Target, the Inhibitor I9 domain-containing protein from Avibacterium: MEQASSATRDFIIFYDRTLTTAPQLIAASQKLGAELLYEYQNFNAIAVHIPEHLDLSTREKQLAQLNGVLQVNPSQMMQLH

Starting antibody Fv, with heavy (HC) and light (LC) chains each numbered sequentially: VH: QVQLQESGPGLVKPSETLSLTCTVSGFLVSINVWHWVRQAPGKGLEWLGVILPGGVTFYNTPFTSRLTISVDTSKNQFSLKLSSVTAADTAVYYCARDEENSIAHWGQGTLVTVSS VL: EIVLTQSPDFQSVTPKEKVTITCRASQSVSNLLHWYQQKPDQSPKLLIKHATTLVSGIPSRFSGSGSGTDFTLTINSLEAEDAATYYCQQNDSRPFTFGQGTKLEIK

The predicted pose of the binder on its target:
């Protein structure tokens, strides 16, 4: 269905745990300038934020191309409790 | 203090849709991970499904064609719909919040009986 | 689907004694195994998360151990209030599953 009306800068990245690990994906995402928000260990996913000074479209595409990434979904603010 | 409260009809006729709502206080529904779990009388616990921030859902295999979990951010609620129910769907239904990758906060549960 | 098999199904125990409940997974769940207590007519209560981590507010007589396929819940000096059914649960692989339960009764 339709994405949120304004582009979110938060994403959930799902990965294949036979190809990568959360620490590896977190490190790779951070090299692209993404900030870790949360690790969904029981869903093989991480949530990241793309800082405002970085191009959103470019970084989203680069995250989707990281090793082991299955899917990159826009998401609203992730919980950091 | 976190509080989860299930609500909905306690009696549902066979072939109809079971519909339950979980009302949440203490946490925003839109940014948390929410589960539904059920327990038939005298039986063990059965995981039904989960909804993540942004609306991604995962359902237990036997329920993929019948189960819908959704959120209503304006009311701070999330819900379960289970279509085409039979007597086998009679159970206590629990809503719950995932915390640190574990199911930590549970509602009181509500019994739903499927009977003509 | 990962099957969790608990042992024993039922145990009657004298107060102050040590109780051990085991959970065996049909394949590795790493440390994504959790323990719940459920008293009659109550919702489940999380006791131990991630195999070994005691949840805040749970008495220290409860402990968890194991990883991979073999897990143990230990109650180190049983109290009357510990009479309940205990479940293990894995969330390593979907669908998430529970063990069949262990009913603990106090003599």

All structures and binding effects here are a computer model's predictions, not measurements.

## Candidate 1: HC V33E

HC Val33 rests against target Tyr40 and Phe43, so what does V33E do? Predicted affinity falls sharply, and the starting design remains the baseline. The model finds no reliable binding pose. Glutamate is probably too long for this aromatic patch, and burying its charge may add to the cost.

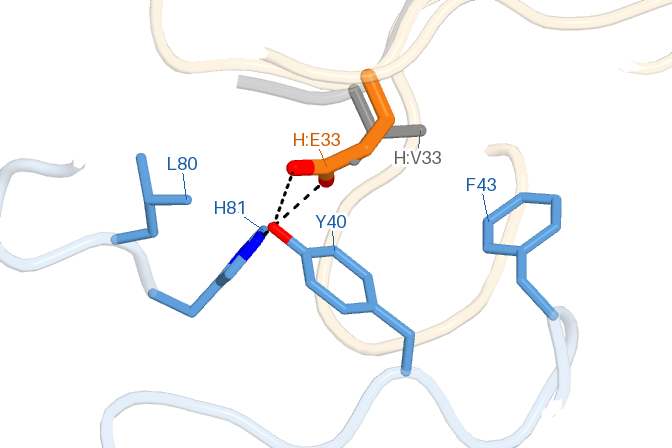
HC V33E with target Tyr40, Phe43, Leu80 and His81, showing the old side chain in gray, the new in orange and the target in blue. Dashes in these pictures mark polar contacts in a single prediction; the text counts only contacts that most of the models share.

## Candidate 2: HC F58N/E100L

HC Phe58 touches target Phe14 and Phe43, while the HC Glu100 backbone hydrogen-bonds to target Tyr38. How does F58N/E100L fare? It ranks far worse, with no dependable pose. Lost aromatic packing is a plausible cause, though the two replacements cannot be separated.

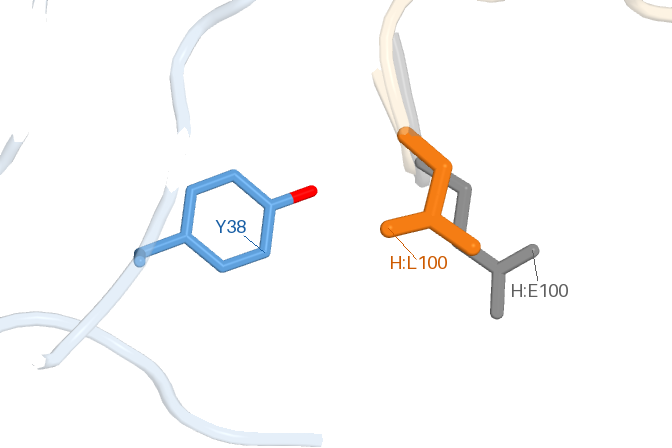
HC E100L near target Tyr38, with the variant laid onto the baseline pose.

## Candidate 3: HC I31T

What follows from I31T, when HC Ile31 only grazes target Gln79? Predicted affinity holds about level, and the baseline stays. Threonine lies against target Gln76 and Met77, and HC Pro53 gains target Ile12. Extra contacts need not mean a better design.

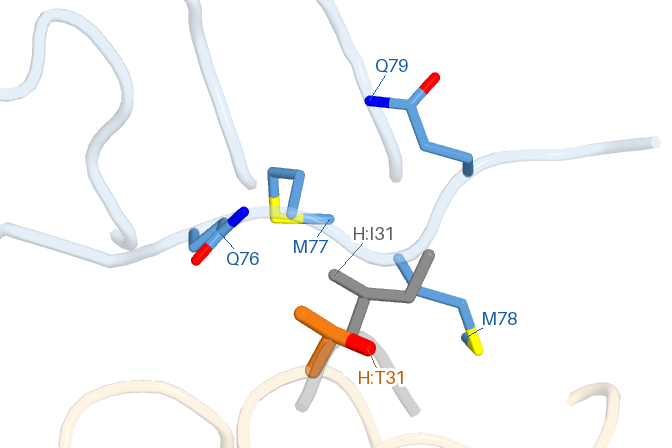
HC I31T beside target Gln76, Met77, Met78 and Gln79.

## Candidate 4: HC L52F/LC L32F

HC Leu52 contacts target Phe14 and Phe43, and LC Leu32 contacts target Gln41. What if both become phenylalanine? The result is a poorer predicted binder.

In a shifted pose, HC Phe52 also reaches target Ile12 and Tyr40, while LC Phe32 only brushes Gln41. HC Phe27 and Ile31 gain contacts, but HC Val33 loses its aromatic partners and HC Asp98 its hydrogen bond to target Asn42. The added bulk may displace these interactions.

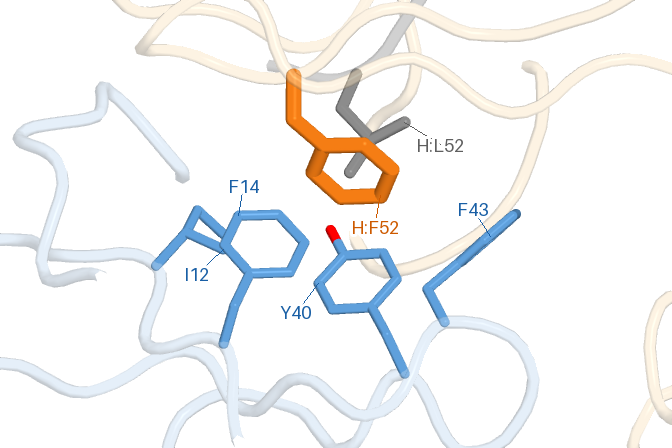
HC L52F among target Ile12, Phe14, Tyr40 and Phe43.

## Candidate 5: LC D92G

LC Asp92 holds target Arg17 through a salt bridge and a backbone hydrogen bond. What is the effect of D92G? The candidate is predicted to bind more weakly, and its pose is uncertain. Glycine cannot form the salt bridge and may also loosen the loop.

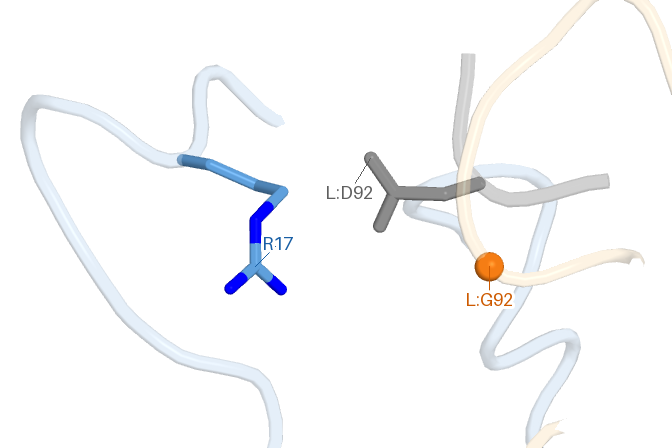
LC D92G opposite target Arg17.

## Candidate 6: HC L28I/N101S

HC Leu28 has no lasting target contact. HC Asn101 hydrogen-bonds to the backbone of target Glu39 and Gln41 and leans on Gln41 and Asn42. Where does L28I/N101S rank? It ranks better and becomes the baseline.

HC Ile28 still lacks a steady partner, HC Ser101 touches and hydrogen-bonds to Asn42, and HC Pro53 picks up target Ile12. A small hydroxyl side chain may suit the Asn42 amide, but neither replacement is tested alone.

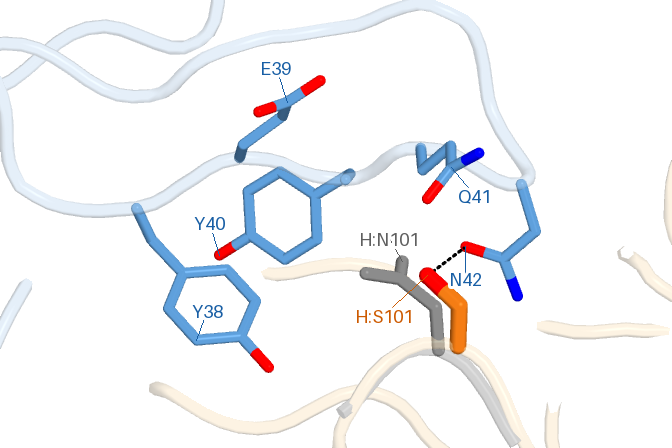
HC N101S alongside target Tyr38 through Asn42.

## Candidate 7: HC V33I

V33I adds one carbon where HC Val33 meets target Tyr40 and Phe43. How does the design respond? It is far inferior by the score, and no convincing pose emerges. Since isoleucine is also nonpolar and branched, the likely problem is lack of room.

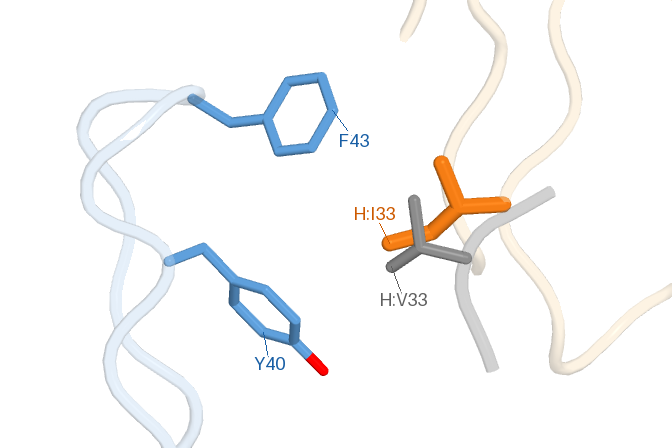
HC V33I with target Tyr40 and Phe43.

## Candidate 8: HC P53E

HC Pro53, in CDR-H2, now sits against target Ile12. What does P53E bring? Predicted affinity falls steeply, and the model cannot place the binder with confidence. Glutamate may relax a loop that proline stiffens, while putting charge beside a hydrophobic residue.

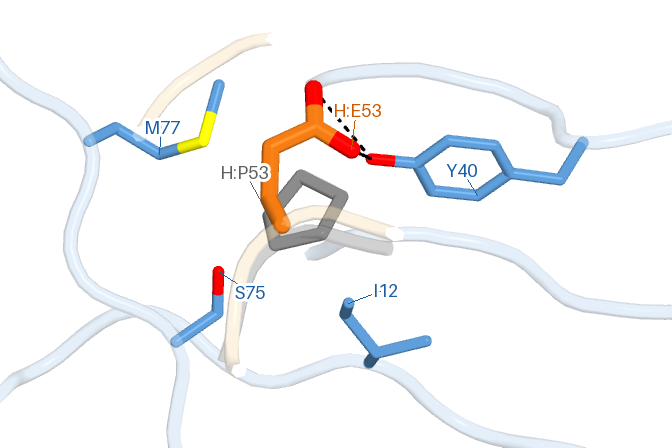
HC P53E near target Ile12, Tyr40, Ser75 and Met77.

## Candidate 9: HC D98E

HC Asp98, in CDR-H3, hydrogen-bonds to target Asn42. What happens when D98E lengthens it? This candidate is predicted to bind more tightly and is carried forward as the baseline.

HC Glu98 keeps the bond, although HC Ser101 and LC Phe96 no longer pack against Asn42. The longer reach may give the same carboxylate a better geometry, but the contacts alone do not explain the gain.

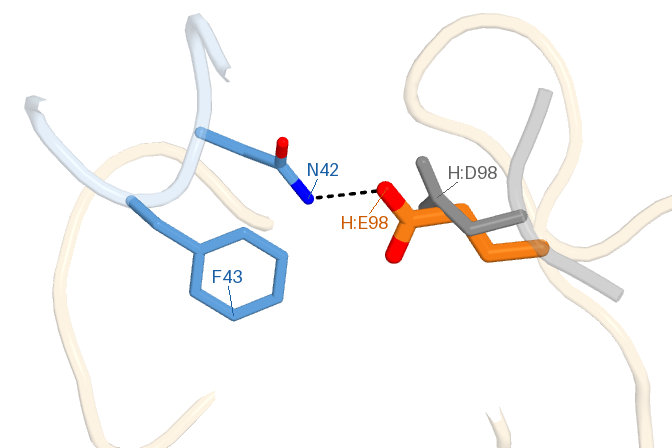
HC D98E beside target Asn42 and Phe43.

## Candidate 10: HC V33F

How does V33F do, placing a ring where HC Val33 faces the rings of target Tyr40 and Phe43? It ranks far below the baseline.

The pose moves, and HC Phe33 touches target Ile12, Tyr40 and Met77 but not Phe43. HC Ile31 gains contacts along target Pro74 to Gln76, while HC Pro53, Val56 and Phe58 lose target Met77, Asn73 and Phe14, respectively. Again the site appears sized for valine.

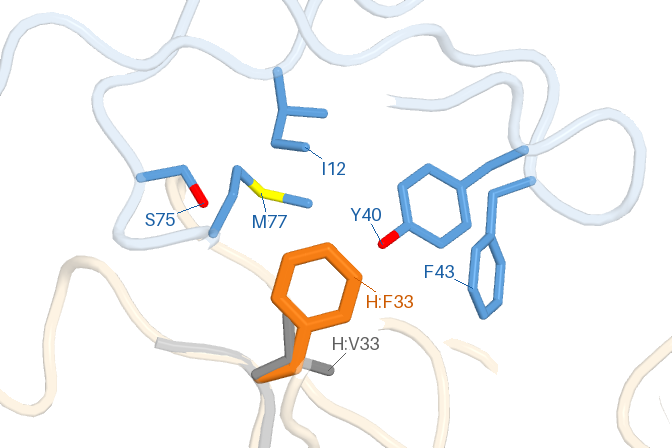
HC V33F with target Ile12, Tyr40, Phe43 and Met77, the old binder laid onto the new pose.

## Candidate 11: HC I31F/G54F

In this baseline HC Ile31 contacts target Leu80, and HC Gly54 skims target Pro74 and Ser75. What comes of I31F/G54F? Predicted binding is much weaker.

HC Phe54 reaches target Ile12 and Ser75, but HC Phe31 finds no stable partner, and HC Pro53 and Val56 part from target Met77 and Asn73. Either ring could be upsetting the fit of the loops.

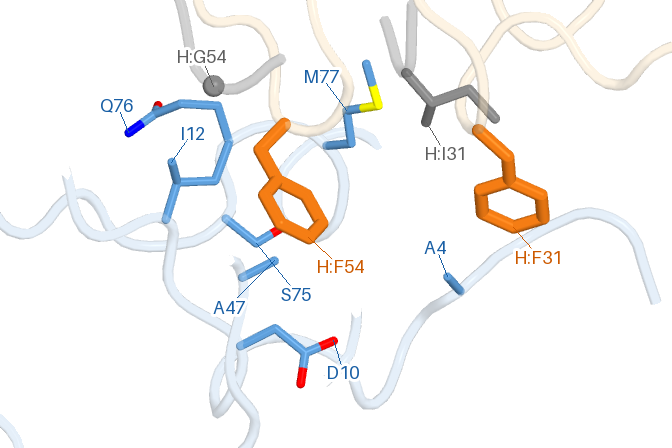
HC I31F/G54F with target residues including Ile12, Ser75, Gln76 and Met77.

## Candidate 12: HC I31S/E98D

HC Ile31 touches target Leu80, and HC Glu98 hydrogen-bonds to target Asn42. What if I31S/E98D shortens both? The design ranks worse.

HC Ser31 meets target Met77 instead, HC Asp98 keeps the bond, and HC Ser101 and LC Phe96 regain their packing with Asn42. Undoing D98E probably contributes, and the serine may too.

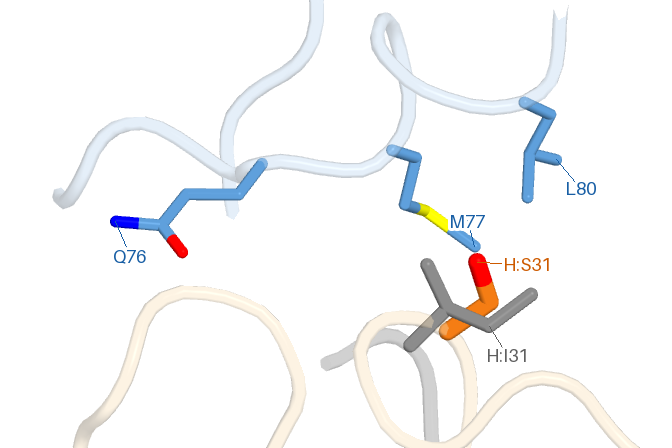
HC I31S near target Gln76, Met77 and Leu80.

## Candidate 13: HC L52D/LC F96S

HC Leu52 lies against target Phe14 and Phe43, and LC Phe96 also meets Phe43. How do aspartate and serine serve in their places? They make a far poorer predicted binder, with no trustworthy pose. Both replacements remove nonpolar surface that probably covers Phe43, though their separate costs are unknown.

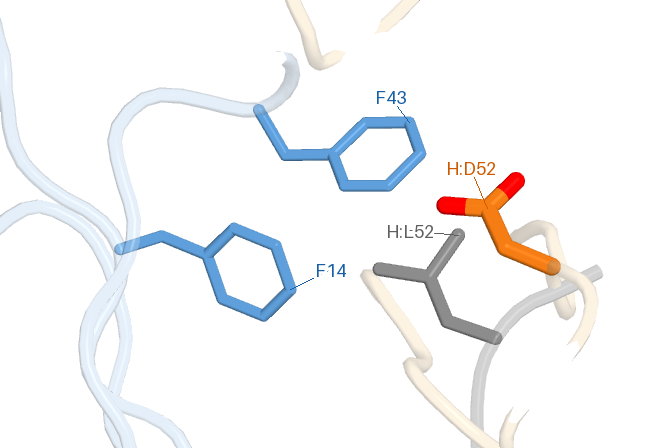
HC L52D facing target Phe14 and Phe43.

## Candidate 14: HC S101P

HC Ser101 hydrogen-bonds to target Asn42, so what does S101P change? Predicted affinity drops a long way. Proline hardly reaches Asn42, although HC Glu100 gains packing with target Tyr38. The missing hydroxyl, a constrained CDR-H3 backbone or both could be responsible.

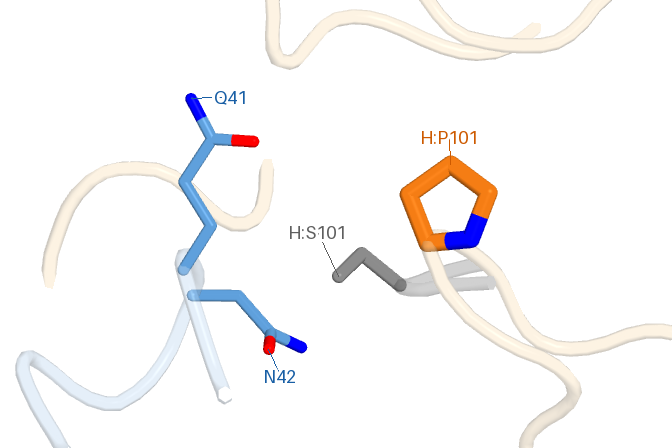
HC S101P beside target Gln41 and Asn42.

## Candidate 15: HC F58V/LC D92R

HC Phe58 contacts target Phe14 and Phe43, and LC Asp92 pairs with target Arg17. What results from valine and arginine at these positions? The candidate is markedly inferior by the score and has no settled pose. Valine offers less surface to the rings and arginine may repel Arg17, so either could contribute.

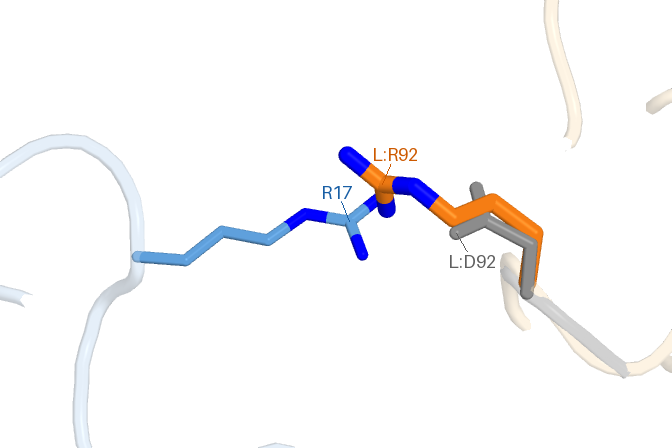
LC D92R near target Arg17, with the variant laid onto the baseline pose.

## Candidate 16: HC L52F

What does L52F do alone, where HC Leu52 meets target Phe14 and Phe43? It ranks much worse, and the binder's placement is uncertain. Together with the shifted pose of candidate 4, this suggests that a rigid ring fits poorly in leucine's space.

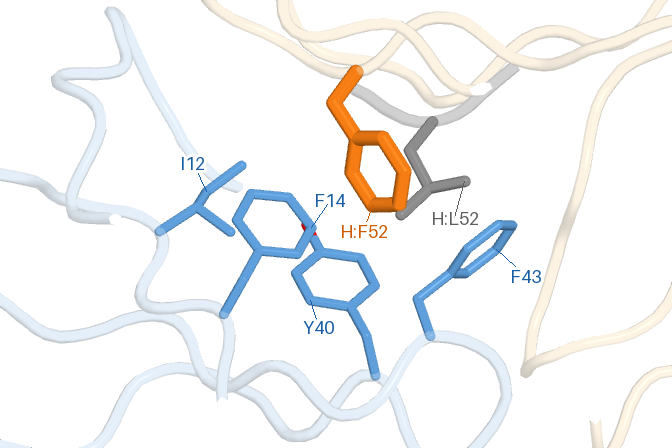
HC L52F with target Ile12, Phe14, Tyr40 and Phe43.

## Candidate 17: HC F58L

HC Phe58 spans target Phe14 and Phe43. How does F58L, still hydrophobic, compare? It is predicted to bind far more weakly.

Leucine retains Phe43 but loses Phe14. HC Ile31 and Leu52 gain target Met78 and Ile12, and the HC Pro53 backbone hydrogen-bonds to target Ser75. Bridging both rings seems to need phenylalanine's broad face, consistent with the asparagine and valine candidates.

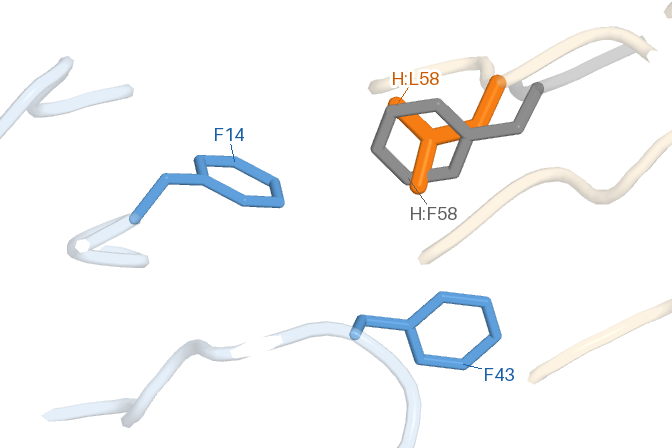
HC F58L against target Phe14 and Phe43.

## The final design and what the target wants

The best design is candidate 9, carrying HC L28I/D98E/N101S. It ranks far better than the start, and its interface is predicted with moderate confidence.

Final sequence: VH: QVQLQESGPGLVKPSETLSLTCTVSGFIVSINVWHWVRQAPGKGLEWLGVILPGGVTFYNTPFTSRLTISVDTSKNQFSLKLSSVTAADTAVYYCAREEESSIAHWGQGTLVTVSS VL: EIVLTQSPDFQSVTPKEKVTITCRASQSVSNLLHWYQQKPDQSPKLLIKHATTLVSGIPSRFSGSGSGTDFTLTINSLEAEDAATYYCQQNDSRPFTFGQGTKLEIK

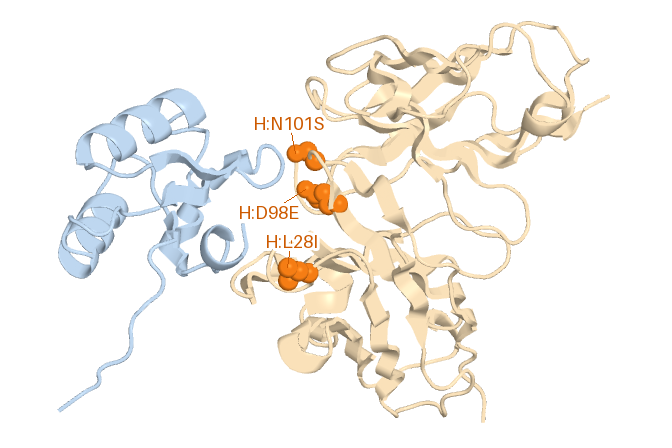
The final complex, with the target pale blue, the binder pale orange and side chains that differ from the start as orange spheres.

The predictions favor a closely fitted nonpolar surface over target Phe14, Tyr40 and Phe43. That means a small valine at HC 33, leucine at HC 52 and an aromatic ring at HC 58, supported by HC Val50, HC Val56 and LC Phe96. They also favor keeping HC Pro53, which ends up against target Met77.

Around this core they favor matched polar partners: the longer acid HC Glu98 and the small hydroxyl of HC Ser101 for target Asn42, and the negative LC Asp92 for target Arg17. HC Ile28 and Ile31 meet target Leu80 in the final model, although threonine at HC 31 is tolerated in the starting design.

The predictions argue against adding bulk or charge to the core, shrinking HC Phe58, placing proline at HC 101 or removing the acid opposite Arg17. New contacts elsewhere do not appear to repay a disturbed core.